# Shaping a minibinder against a RelE/ParE family toxin

The target is a bacterial type II toxin-antitoxin system toxin of the RelE/ParE family.

Target sequence: MNERTIKIVLSDDAKNFIKIQPLKAQQKIVYNIKKVEGGVMDKELFKKLDDTDIWELRTLFNGICYRLLSFWDNDEGALVIVTHGIIKKTQKTPSKEIAKAEAIRTEYFNDKKEQIWQK

Starting binder: SELGEEERAKKIAEEILATKDADKRFDLLEEVLDKLFEEGDPRAVIDALYSMAQALEKKLEEEEEDESDRIFLRFLEELIEEFKEIFKAEEEQQ

Predicted structure:
Amino acid sequence: MNERTIKIVLSDDAKNFIKIQPLKAQQKIVYNIKKVEGGVMDKELFKKLDDTDIWELRTLFNGICYRLLSFWDNDEGALVIVTHGIIKKTQKTPSKEIAKAEAIRTEYFNDKKEQIWQK
Amino acid sequence: SELGEEERAKKIAEEILATKDADKRFDLLEEVLDKLFEEGDPRAVIDALYSMAQALEKKLEEEEEDESDRIFLRFLEELIEEFKEIFKAEEEQQ
């Protein structure tokens, strides 16, 4: 059941994004994060963006579409790194935001290789 | 009954605990929480979660311990702590 649960780690940017939202929105976003950590894998909640390595944690609250962009670190088991958050105002996630998340992902794995080398 | 939200939360927790299907448990919990998010004070959500956790904790003490029940109790406890941190951060901005 939960021996191989997903772990979600929020970057500082993602934490700051959540903190500036209304309290009820913060609660809904956090609840959805905890659901994904518990293994709930509904595509309306957690979905891979087509032709990318980026995944979205999706929250709809009070008519506002919140998105946390993220990627998997499969080297560490079921670890998900959240790069930042956005409010989605269009049908598609802006390519600029996807590129930002991909750059952070590249930097993350480069830094990880450097740490392994020094250990 | 005319008893308040504590009795209602106990009844909901008992229904959730009677269902061993994890997906159905989360569906039931989400139905209750969505209603509280829309209608209630965001602080009242913590009280409802506390009431559910207490009912589950009592069940685990009185009945044969169940792995799915222990996992769900841990989920409720972690969620309560996250919600407390949200309110603590807001109070510091006041």

Every structure here is modelled, and every effect on binding is predicted by scoring those models rather than measured.

## The binder's second and fourth helices

What does leucine do in place of the binder's Asp23? This aspartate in helix 2 has no lasting contact with the target. The variant is predicted to bind worse, so the starting design remains the current lead. Leucine makes no lasting contact either, leaving the drop unexplained.

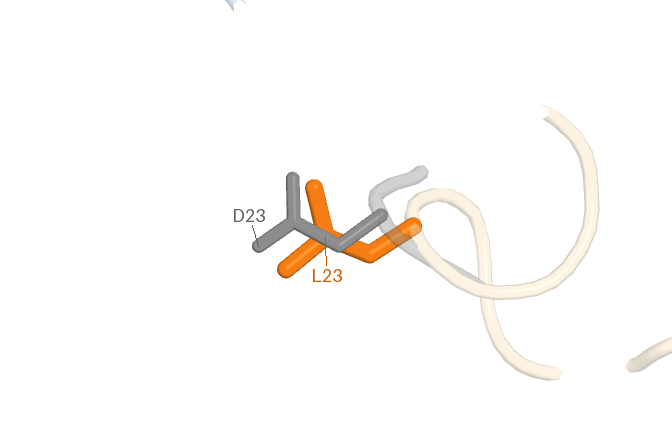
Leucine in place of Asp23, with old side chains gray, new ones orange and target residues blue, though none is near enough to draw here. These views use one predicted model apiece and draw its polar contacts as dashes; only those that persist from model to model count as bonds in the text.

How about isoleucine in place of Glu30, with aspartate in place of Glu78? Glu30 forms salt bridges with target Lys28 and Lys35 and touches Tyr31, while Glu78 pairs with target Lys34. The combination is predicted to diminish binding sharply, and no reliable pose emerges. Removing one acid and shortening the other may leave those lysines poorly partnered.

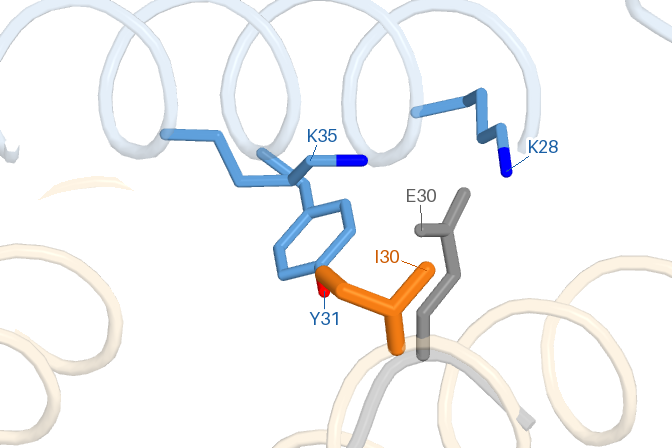
Isoleucine in place of Glu30, overlaid on the earlier pose, with target Lys28, Tyr31 and Lys35.

What happens with glycine in place of Phe75? The ring lies against target Tyr31, Lys34 and Lys35. This variant is far inferior by the score and cannot be placed with confidence. Glycine offers no side chain to cover that surface and may also loosen helix 4.

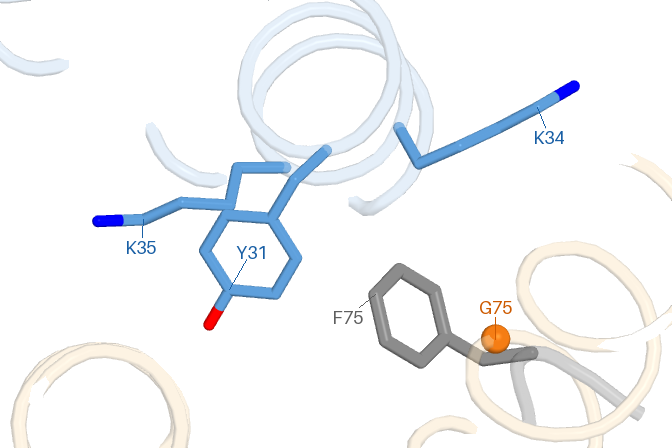
Glycine in place of Phe75, beside target Tyr31, Lys34 and Lys35.

And tyrosine in place of Phe26, together with isoleucine in place of Phe37? Phe26 touches target Val40. Phe37 meets target Gln27 and Lys28 and shares a backbone hydrogen bond with Lys24. Predicted binding barely moves, and neither replacement is kept. Tyr26 still reaches Val40, while Ile37 rests on target Lys24 and Phe61, perhaps trading one set of contacts for a comparable one.

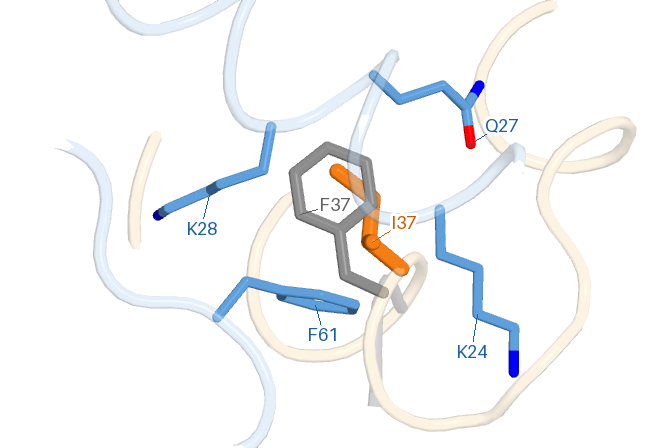
Isoleucine in place of Phe37, among target Lys24, Gln27, Lys28 and Phe61.

What follows from leucine in place of Phe26 and tyrosine in place of Glu30? The originals supply the contact with target Val40 and the bridges to Lys28 and Lys35. This design is predicted to bind worse. The pose shifts: Leu26 meets target Met1, and Tyr30 touches Tyr31, Lys35 and Val40, hydrogen bonding to the Lys35 backbone. Binder Asp34 gains a hydrogen bond to target Tyr31, but Phe75 loses that ring and Pro42 loses its target contacts. The gains apparently cannot offset these losses and the missing salt bridges.

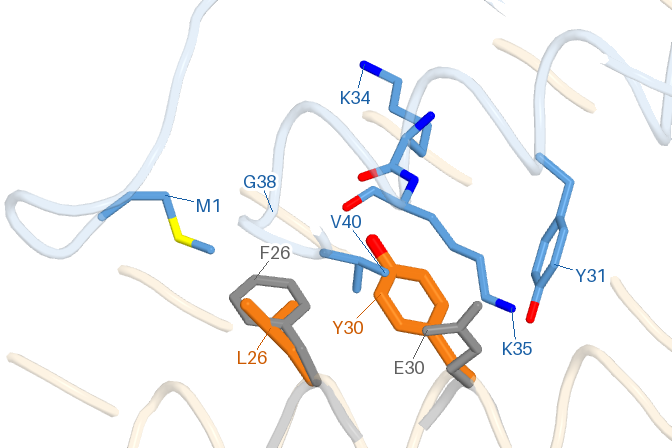
Tyrosine in place of Glu30 and leucine in place of Phe26, with the old binder overlaid on the new pose, near target Met1, Tyr31, Lys35 and Val40.

What about alanine in place of Glu30 and methionine in place of Glu78? Between them, these glutamates engage target Lys28, Lys34 and Lys35. By the score the result is greatly inferior, with no dependable pose. Both new residues are neutral, so lost charge pairing is a likely cause.

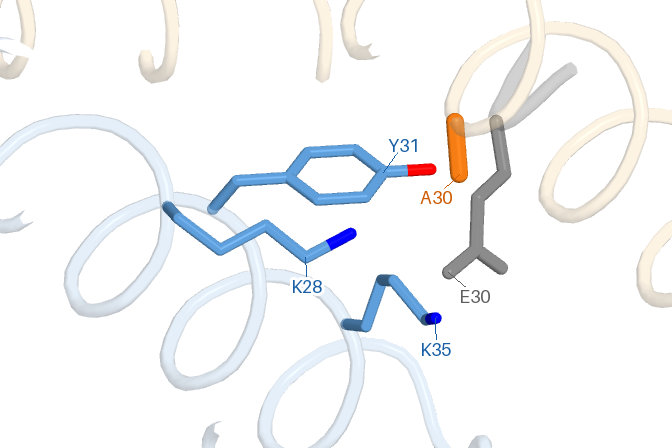
Alanine in place of Glu30, overlaid on the earlier pose, with target Lys28, Tyr31 and Lys35.

## The interface's flanks and the loop after helix 2

How does the binder fare with methionine in place of both Pro42 and Glu82? Pro42, in helix 3, touches target Lys24 and shares a backbone hydrogen bond with Gln27. Glu82 lies along target Val30 and Lys34. The variant is predicted to bind much worse, and its placement is uncertain. Losing proline's rigidity or an acid near Lys34 could be responsible.

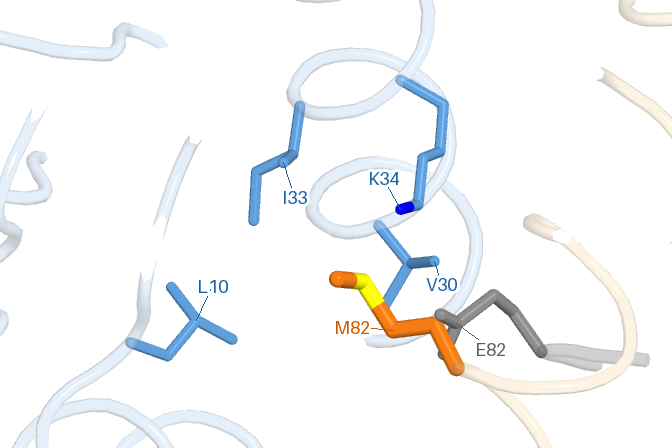
Methionine in place of Glu82, near target Val30, Ile33 and Lys34.

What comes of leucine in place of Glu82 and lysine in place of Phe87? The glutamate adjoins target Val30 and Lys34, and the ring covers target Leu23. Together the replacements are predicted to diminish binding severely, leaving no convincing pose. They make the binder more positive opposite a lysine-rich surface and remove a hydrophobic contact, either of which may matter.

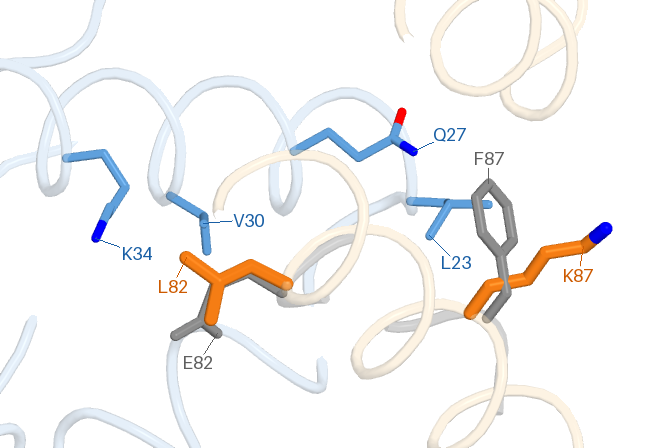
Leucine in place of Glu82 and lysine in place of Phe87, with target Leu23, Gln27, Val30 and Lys34.

Does asparagine in place of Gly40, with aspartate in place of Glu90, make a difference? Gly40, in a loop, has a backbone hydrogen bond with target Lys24, and Glu90 touches target Leu23. The score is about level, so the current lead stands. Both contacts survive, which probably explains the tie, and binder Leu79 now also touches target Lys34.

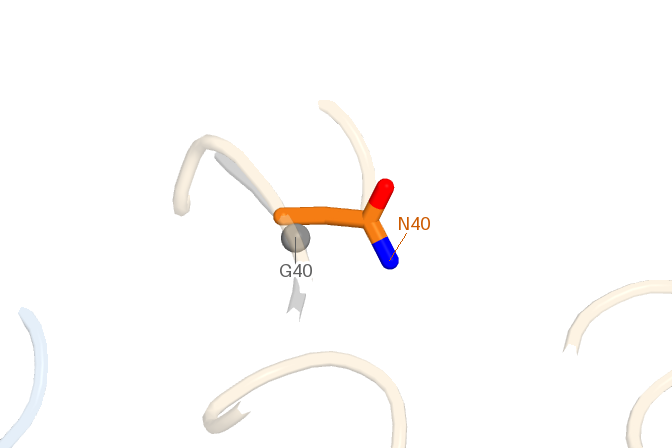
Asparagine in place of Gly40, with no target residue near enough to draw.

What if leucine goes in place of Phe26 and arginine in place of Phe75? These rings contact target Val40 and the cluster of Tyr31, Lys34 and Lys35, respectively. Much worse binding is predicted, without a trustworthy pose. Arginine would bring positive charge up to the lysines, a plausible problem, though Leu26 may contribute.

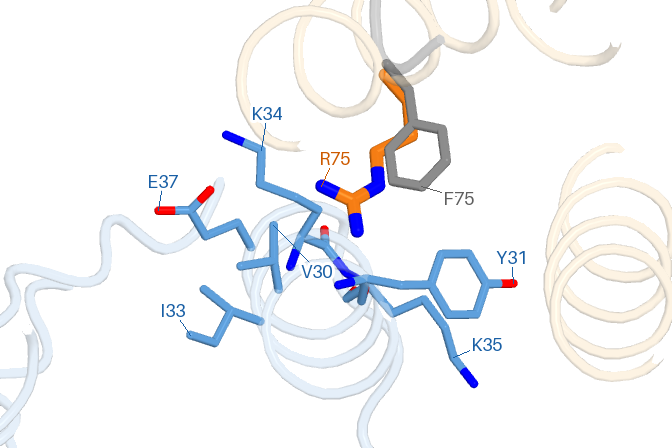
Arginine in place of Phe75, overlaid on the earlier pose, near target Tyr31, Lys34 and Lys35.

What about glutamate in place of Asp34 and aspartate in place of Glu38? Asp34 forms a salt bridge with target Lys28, while Glu38 only grazes target Lys24. Predicted binding is essentially unchanged, and the pair is set aside. The new residues do the same jobs, although binder Glu30 loses its bridge to Lys28 and Leu79 picks up target Lys34. With the charges preserved, length seems to matter little here.

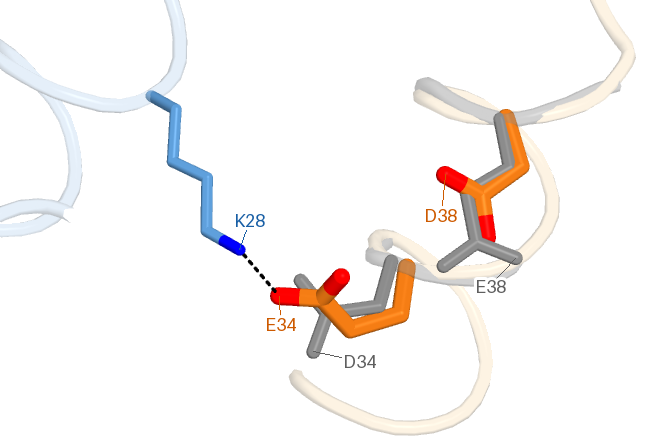
Glutamate in place of Asp34 and aspartate in place of Glu38, with target Lys28.

How do methionine in place of Ala22 and tyrosine in place of Phe37 compare? Ala22 touches target Met1, and Phe37 engages target Lys24, Gln27 and Lys28. They score about the same as the current lead and are not kept. Met22 finds no consistent partner, while Tyr37 retains the backbone bond and lies against Lys24 and Gln27, suggesting that position 37 is accommodating.

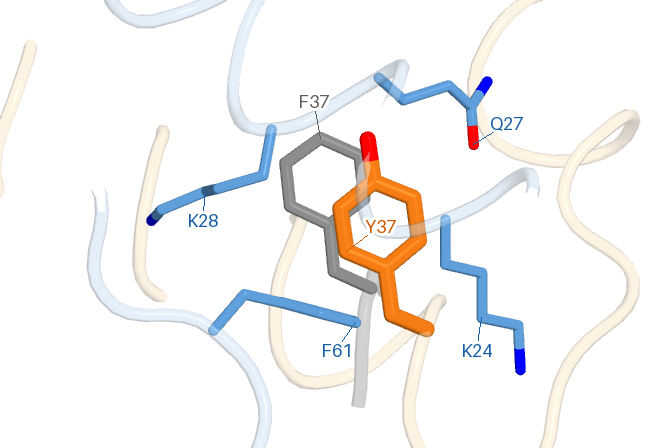
Tyrosine in place of Phe37, among target Lys24, Gln27, Lys28 and Phe61.

## Around the target's Gln27 and Lys24

What is the effect of glycine in place of Phe83? This ring sits against target Gln27 and Val30. The replacement is predicted to diminish binding greatly, and the model settles on no clear pose. It probably leaves a gap in the interface and makes the helix floppier.

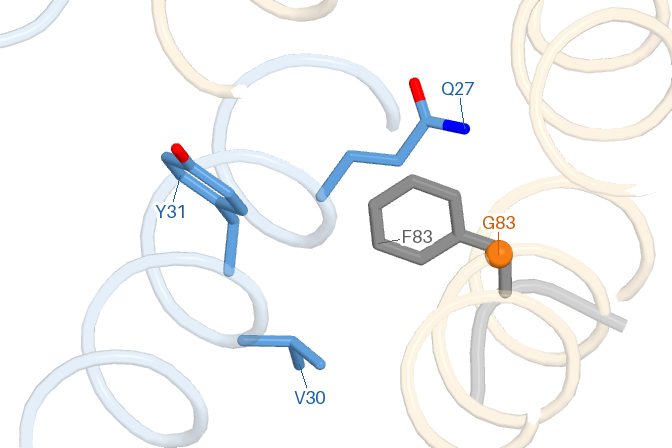
Glycine in place of Phe83, overlaid on the earlier pose, with target Gln27, Val30 and Tyr31.

And leucine in place of Ile86? The isoleucine contacts target Gln26, Gln27 and Val30. This variant is predicted to bind better and becomes the current lead. Leucine has the same partners, so the contacts alone do not explain the gain. It branches farther from the backbone, which may suit both the helix and this surface.

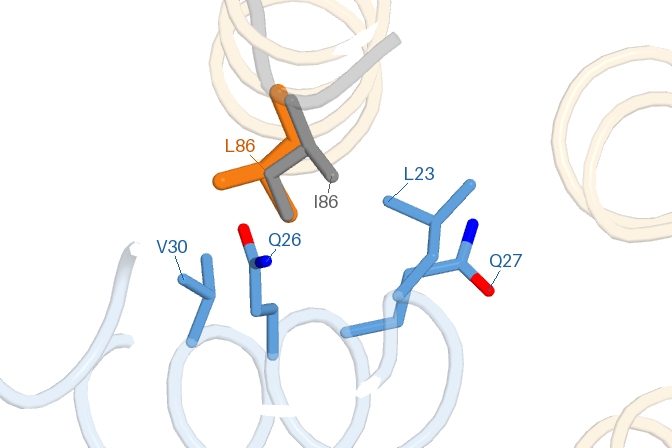
Leucine in place of Ile86, beside target Leu23, Gln26, Gln27 and Val30.

With Leu86 on board, what of leucine in place of Phe75 and valine in place of Phe83? The first ring meets target Tyr31, Lys34 and Lys35, the second Gln27 and Val30. The pair is far inferior by the score and yields no credible pose. Hydrophobicity alone seems insufficient at one or both sites, which may need a ring's breadth.

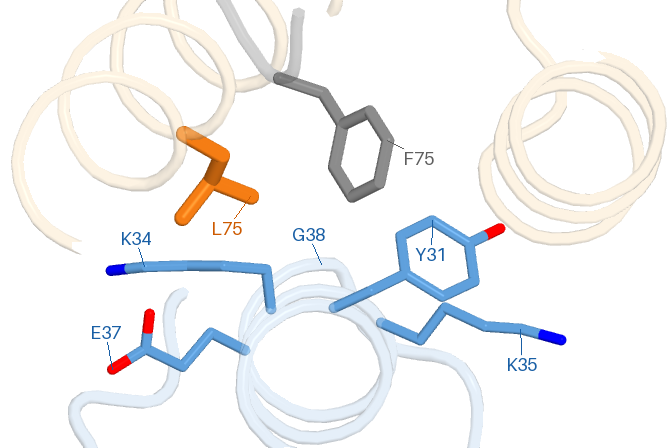
Leucine in place of Phe75, near target Tyr31, Lys34 and Lys35.

What happens with isoleucine in place of Phe37 and tyrosine in place of Phe83? In the current lead, Phe37 has its backbone bond with target Lys24 and touches Gln27, Lys28 and Phe61, while Phe83 covers Gln27 and Val30. These replacements are predicted to boost binding, and both carry forward. Ile37 nestles against target Lys24, Gln27 and Phe61. Tyr83 keeps the ring's contacts and adds a hydrogen bond to the Gln27 backbone, a plausible benefit that this trial cannot isolate.

Elsewhere, binder Phe26 and Glu38 gain backbone hydrogen bonds with target Tyr31 and Lys24, respectively, and Glu82 forms a salt bridge with target Lys34. Binder Gly40 and Pro42 lose their hold on Lys24, and Pro42 also leaves target Leu23.

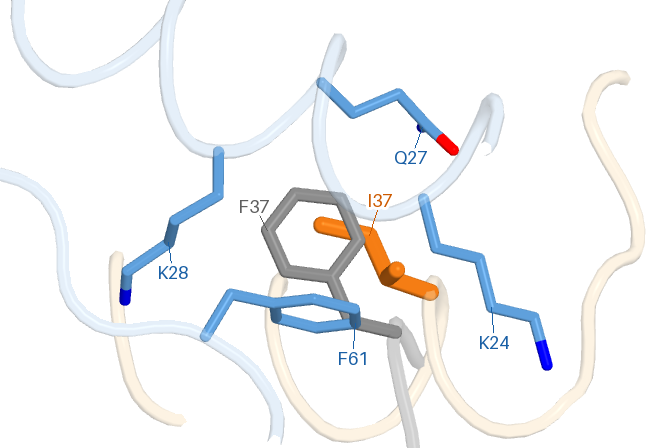
Isoleucine in place of Phe37, with target Lys24, Gln27, Lys28 and Phe61.

What do leucine in place of Ala22 and glutamine in place of Glu38 bring? Ala22 now lacks a stable target contact, and Glu38 has its backbone bond with target Lys24. The variant is superior by the score and takes over as the current lead. Leu22 reaches target Met1. Gln38 keeps the backbone bond, touches target Phe61 and hydrogen bonds to Asn62. Either may help by extending the interface.

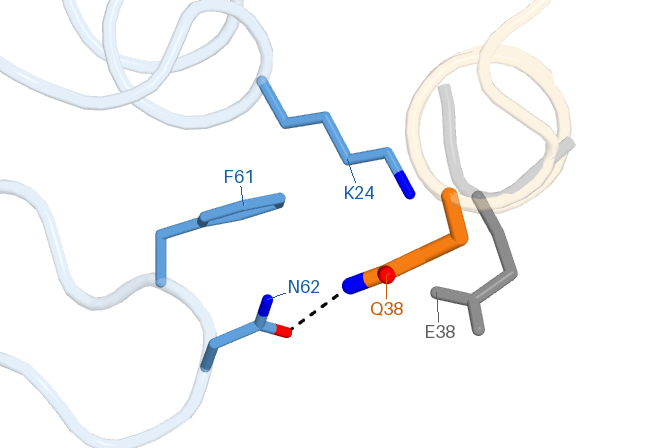
Glutamine in place of Glu38, beside target Lys24, Phe61 and Asn62.

## What the target wants

The best design overall carries Leu22, Ile37, Gln38, Tyr83 and Leu86. It is predicted to bind far better than the starting binder, with a confidently modelled interface.

Final binder: SELGEEERAKKIAEEILATKDLDKRFDLLEEVLDKLIQEGDPRAVIDALYSMAQALEKKLEEEEEDESDRIFLRFLEELIEEYKELFKAEEEQQ

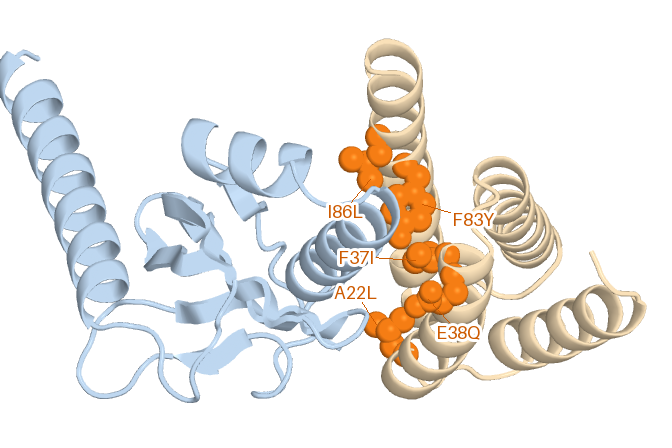
The final complex, with the target pale blue, the binder pale orange and side chains that differ from the start as orange spheres.

The predictions favor aromatic rings at binder positions 75 and 83: phenylalanine against target Tyr31 and its neighboring lysines, and tyrosine against Gln27 and Val30. Leucine is preferred to isoleucine at 86. Binder Phe26, Leu29, Leu33, Leu79 and Phe87 supply further hydrophobic contact.

They also favor acids at binder positions 30, 34, 78 and 82, facing target Lys28, Lys34 and Lys35, although these were only changed in paired replacements. At the edges, the best design places leucine at 22 against target Met1, and isoleucine at 37 and glutamine at 38 toward target Lys24, Phe61 and Asn62.

The changes to avoid, by these predictions, are shrinking the rings at 75 and 83, neutralizing the acids that face the lysines, adding positive charge opposite them, and putting leucine at binder position 23.